# A minibinder along the edge of a secreted protein

The starting design is a 68-residue minibinder that lays its third strand alongside a strand of its target, a secreted protein.

Target sequence: MGTGMRWRTATAAVTTTLAGTLGLGLMAPVAHAAGHGPCYDGRCKTTVSRPTSIKVDSHRFGFGKLRITHISSRSVKMSATTTGGARLSGSTSPGGTVRLNNLRIRVQSVSGHKAKLVLAPAS

Starting binder sequence: MILYARYTKKKDRSSLEFFDSKGKHLKQILEEKPKSLEEIKQEAREVAKEFGAKRLIFETKDKKPLLQ

Backbone model:
Amino acid sequence: MGTGMRWRTATAAVTTTLAGTLGLGLMAPVAHAAGHGPCYDGRCKTTVSRPTSIKVDSHRFGFGKLRITHISSRSVKMSATTTGGARLSGSTSPGGTVRLNNLRIRVQSVSGHKAKLVLAPAS
Amino acid sequence: MILYARYTKKKDRSSLEFFDSKGKHLKQILEEKPKSLEEIKQEAREVAKEFGAKRLIFETKDKKPLLQ
């Protein structure tokens, strides 16, 4: 039986260790890669070169997708539809910040059609 | 610097935008929950501290000053 330490779903035993013994930094990236995407927790740096959607945690931010709708040297436009049905649409100049609910998006720079975005949860 | 804050409220959201004196858009805060005017004013003061602004000019959507 040996299920006490390593229930044959050895992966289940791994699950038991997720909270306690994981090399905390190492396992956090694995959790992010588990089908949610690198920006799911709202903390990432990414470059977008065309309008696109970025998946985020809807329970945390009130919306599941951050949409980048336009990229230019004058502004980067973005939007989200919240789980309550509200449309949040914002924009800012390169170097500026948009906060949608508790998600902060800094437009670090724009070069050509590429925008460097820095996402972080708001305080 | 002089920081300009523009406030717009709708039934299910609020928007607070910030500009410098040259009209450059510096920051926008959008939230699903409507906030009271006092909460919005306090948030704008916090942003003013973040930017080290000497003066904060707060406008409504019809551009009437609300801050003193």

Binder residues Leu26, Gln28 and Leu30 form backbone hydrogen bonds along target Thr97, Arg99 and Asn101. The binder's Glu31 and Glu43 make salt bridges to target Arg99, while its loops reach neighboring parts of the surface.

All structures and binding effects here are computed, and none has been tested experimentally. Each step makes a mutation in the baseline, the best binder so far.

## The loops flanking the third strand

Is Glu32→Ala an upgrade over the starting design? Yes, it is a predicted upgrade, and Ala32 enters the baseline. In the loop after the strand, glutamate hydrogen-bonds to target Thr82 and Gly84. Alanine gives up those bonds but rests against target Thr82 and Leu88, keeping the backbone bond to Asn101. A small nonpolar group may fit here more easily than a charged one.

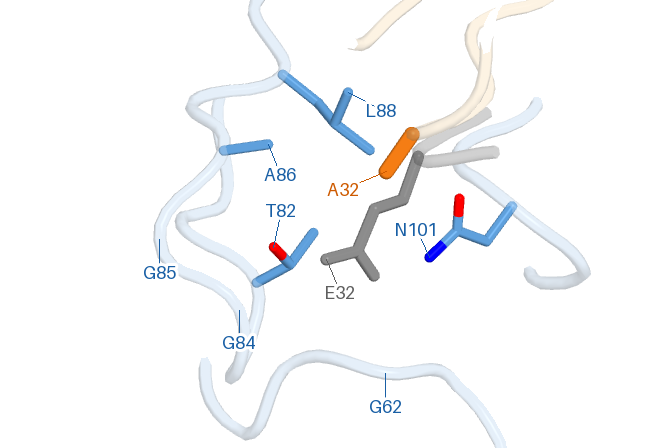
Glu32→Ala is shown with the old side chain in gray, the new in orange, and target residues including Thr82, Leu88 and Asn101 in blue. The close-ups each come from a single predicted structure, whose polar contacts are dashed; the description keeps to bonds found in a majority of the models.

Does Lys24→His leave affinity intact? No, predicted affinity drops sharply. In the loop before the strand, lysine leans on target Ser93, whereas histidine finds no lasting contact, perhaps because it lacks the reach.

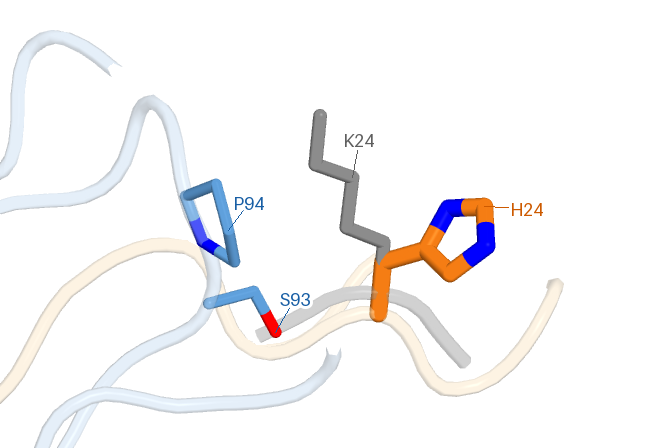
Lys24→His appears beside target Ser93 and Pro94.

Relative to the baseline, would Ala32→Tyr be expected to raise or lower binding? Lower it, most likely by a lot. Alanine sits against target Thr82 and Leu88, but the tyrosine variant cannot be placed reliably on the target. Crowding by the large ring is a plausible cause.

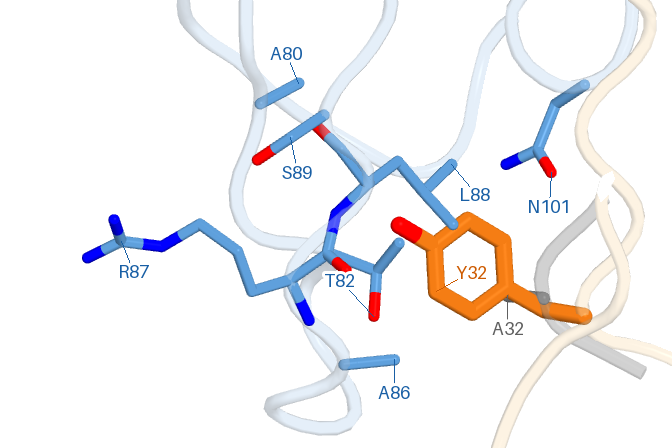
Ala32→Tyr is laid onto the earlier pose, near target Thr82, Leu88 and Asn101.

## The helix and an outlying loop

How does Glu43→Leu affect binding? Very unfavorably: modeled binding suffers greatly. Leucine cannot make the salt bridge from the binder's first helix to target Arg99. The variant has no dependable bound arrangement, which suggests that this charge pair helps position the binder.

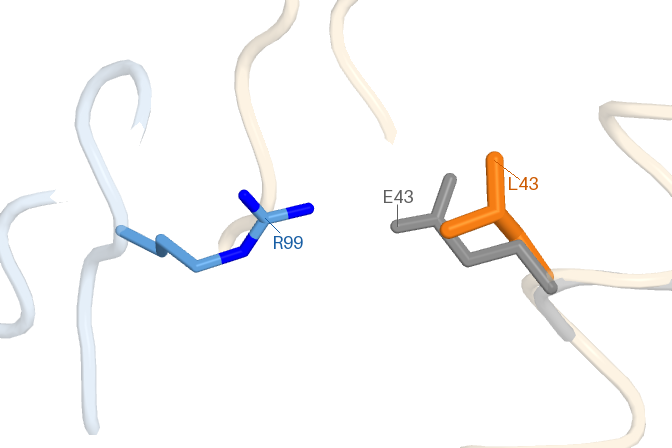
Glu43→Leu is overlaid on the earlier pose beside target Arg99.

Does Arg13→Met enhance binding? No, predicted binding is about the same, so the baseline keeps arginine. This loop residue trades a hydrogen bond to the backbone of target Arg87 for nonpolar contact with Leu88, apparently an even exchange.

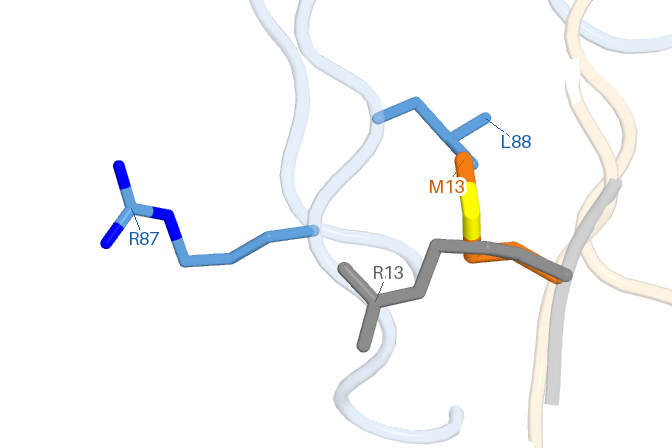
Arg13→Met is shown with target Arg87 and Leu88.

## The third strand and its exit

Is Leu26→Met an upgrade over the baseline? No, it is a large predicted downgrade. Both residues make the same backbone pairing with target Thr97, so the contacts do not explain the loss.

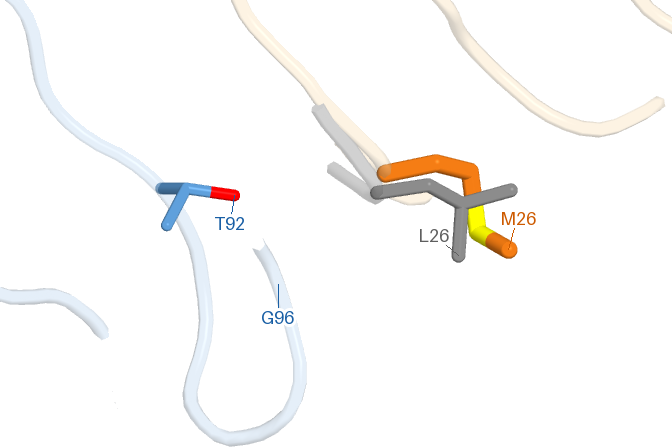
Leu26→Met appears near target Thr92 and Gly96.

Does Leu30→Glu preserve affinity? No, computed affinity falls steeply. Leucine lies against target Leu100 while its backbone pairs with Arg99 and Asn101. The glutamate variant has no trustworthy placement, possibly because burying a charge against a nonpolar patch is costly.

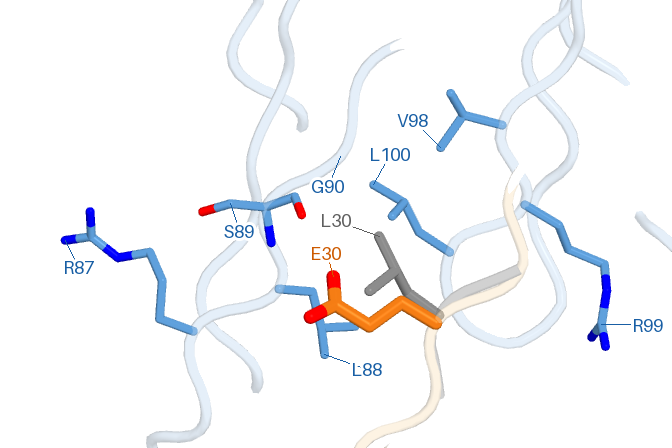
Leu30→Glu is laid onto the earlier pose, near target Leu88, Arg99 and Leu100.

Would Leu30→Phe be expected to raise or lower binding? Lower it, probably severely. Phenylalanine is hydrophobic, like the leucine that meets target Leu100, yet this variant's position on the target is also uncertain. The site seems to select for shape as well as greasiness.

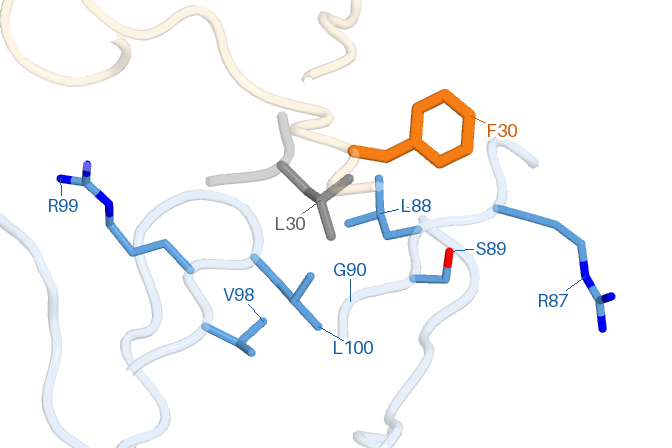
Leu30→Phe is shown among target Leu88, Ser89 and Leu100.

What is the effect of Ala32→His on binding? Strongly unfavorable, by prediction. Histidine keeps contact with target Thr82 and adds a hydrogen bond to Asn101, but loses alanine's contact with Leu88. Together with glutamate and tyrosine, it suggests that smallness matters more here than extra hydrogen bonding.

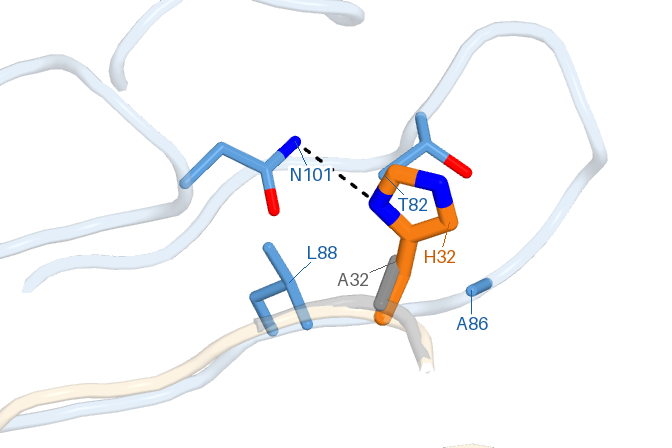
Ala32→His appears with target Thr82, Ala86, Leu88 and Asn101.

## Facing target residues Ala86 to Ser91

Does Arg13→Tyr enhance binding? Yes, predicted binding improves, and Tyr13 joins Ala32 in the baseline. The hydrogen bond to the backbone of target Arg87 gives way to packing against Arg87 and Leu88, and binder Asp12 now meets target Ala86. Methionine also reaches Leu88 without benefit, so the broader aromatic surface may make the difference.

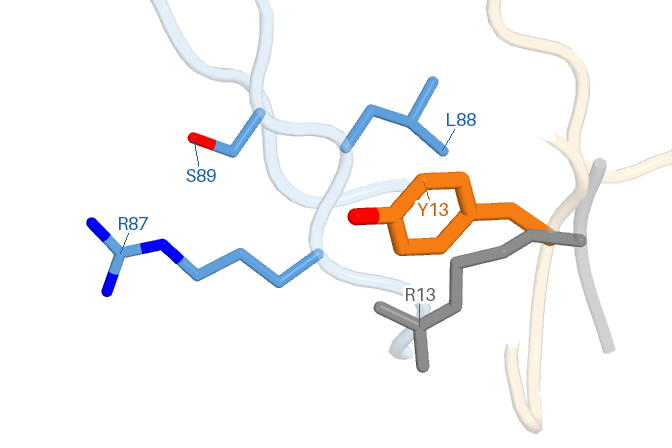
Arg13→Tyr is shown beside target Arg87, Leu88 and Ser89.

Is Gln28→Ser an upgrade for binding? No, it is modeled as a major downgrade. In the middle of the third strand, serine retains the hydrogen bonds to target Ser91, Thr97 and Arg99. It even adds contact with target Val98, while binder Leu30 reaches target Gly90. These contacts leave the decline unexplained.

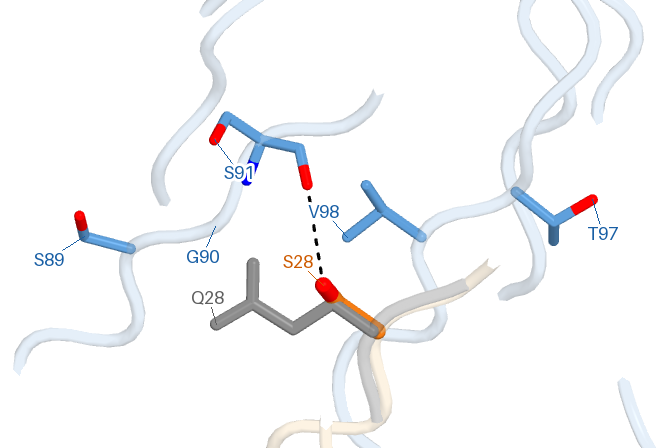
Gln28→Ser appears with target Ser91, Thr97 and Val98.

Does Asp12→Phe leave affinity intact? No, expected affinity drops heavily. The loop's aspartate rests on target Ala86, but phenylalanine only grazes it, and the binder shifts position. The ring may be too bulky for the original arrangement.

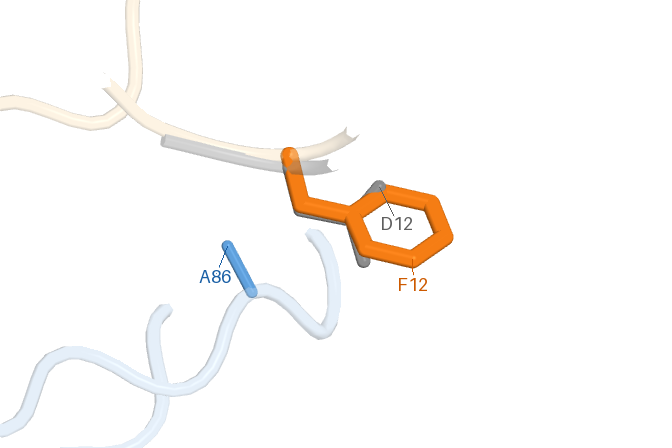
Asp12→Phe is shown next to target Ala86.

## Around target Thr97 and Arg99

Would Glu31→Lys be expected to raise or lower binding? Lower it, most likely by a wide margin. The third strand's salt bridge to target Arg99 becomes a meeting of positive charges, and binder Lys24 and His25 lose contacts with target Ser93. Repulsion probably unsettles the interface beyond the mutated site.

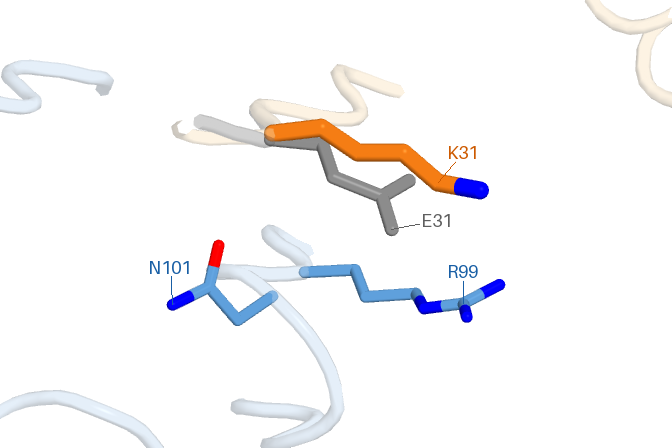
Glu31→Lys appears beside target Arg99 and Asn101.

How does Lys27→His affect binding? Unfavorably: computed binding suffers badly. Both residues lie against target Thr97 from the third strand, and histidine adds a hydrogen bond to its backbone. Nothing in these contacts accounts for the loss.

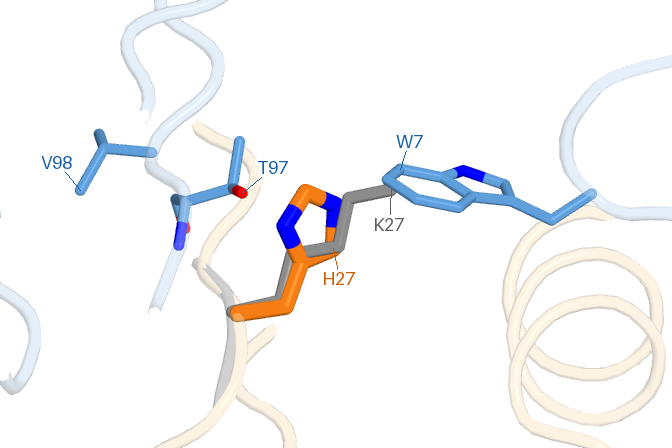
Lys27→His is shown with target Trp7, Thr97 and Val98, with the old binder laid onto the new pose.

Does Ser14→Tyr enhance binding? Yes, it is predicted to, and Tyr14 is carried forward with Tyr13 and Ala32. Serine, on the binder's second strand, has no stable contact with the target. Tyrosine only brushes target Arg99, while binder Glu31 gains contact with target Asn101. The benefit may be indirect, since tyrosine generally suits strands and could steady its neighbors.

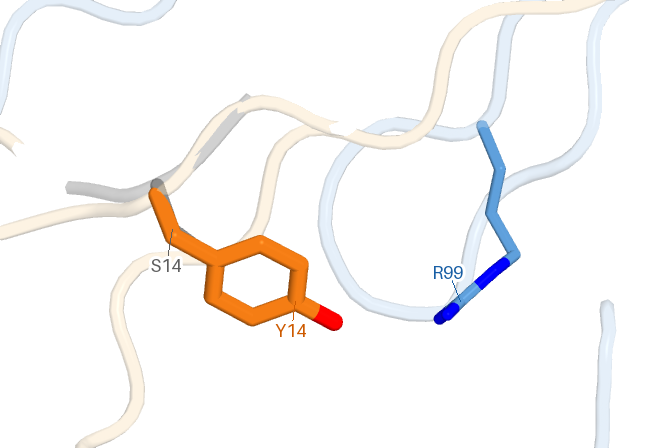
Ser14→Tyr appears near target Arg99.

Is Lys27→Thr an upgrade over the baseline? No, it is a steep predicted downgrade. Like histidine, threonine keeps contact with target Thr97 and adds a bond to its backbone. Here, binder Lys24 also parts from target Ser93, and binder His25 loses its backbone bond to target Thr92. Lysine's long, flexible chain may suit this position in a way neither replacement does.

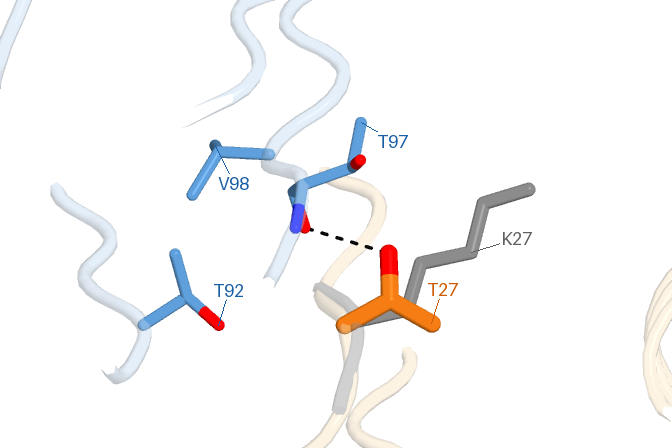
Lys27→Thr is shown with target Thr92, Thr97 and Val98.

## The whole interface

The best design in the series combines Arg13→Tyr, Ser14→Tyr and Glu32→Ala. Its predicted binding is far better than that of the start, and its interface is modeled with confidence.

Final binder sequence: MILYARYTKKKDYYSLEFFDSKGKHLKQILEAKPKSLEEIKQEAREVAKEFGAKRLIFETKDKKPLLQ

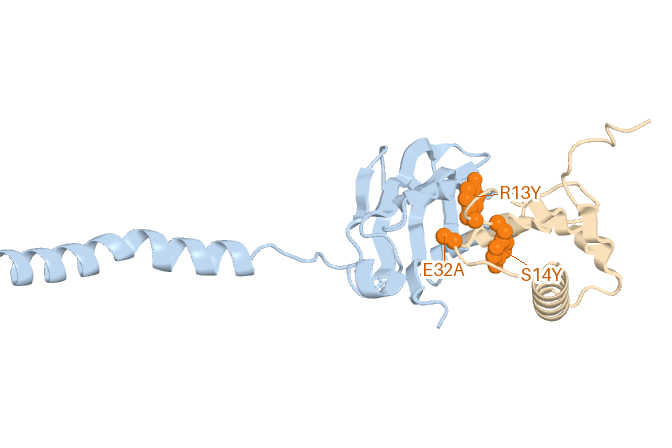
The final complex has the target in pale blue, the binder in pale orange, and side chains that differ from the start as orange spheres.

The predictions favor a binder whose residues 26 to 30 pair with the target backbone from Thr97 to Asn101. Along that binder strand they prefer leucine at 26 and 30, lysine at 27 and glutamine at 28. They also favor glutamates at 31 and 43 to meet target Arg99, and Lys24 to reach target Ser93. At the margins, they prefer small alanine at 32, compact aspartate at 12, and tyrosines at 13 and 14, the former lying against target Leu88.

The changes to avoid, by these predictions, are bulky rings at 12 or 32, a negative charge or aromatic ring at 30, shorter replacements for the lysines at 24 and 27, and loss of either acidic partner of target Arg99. An added hydrogen bond alone is no assurance of better modeled binding.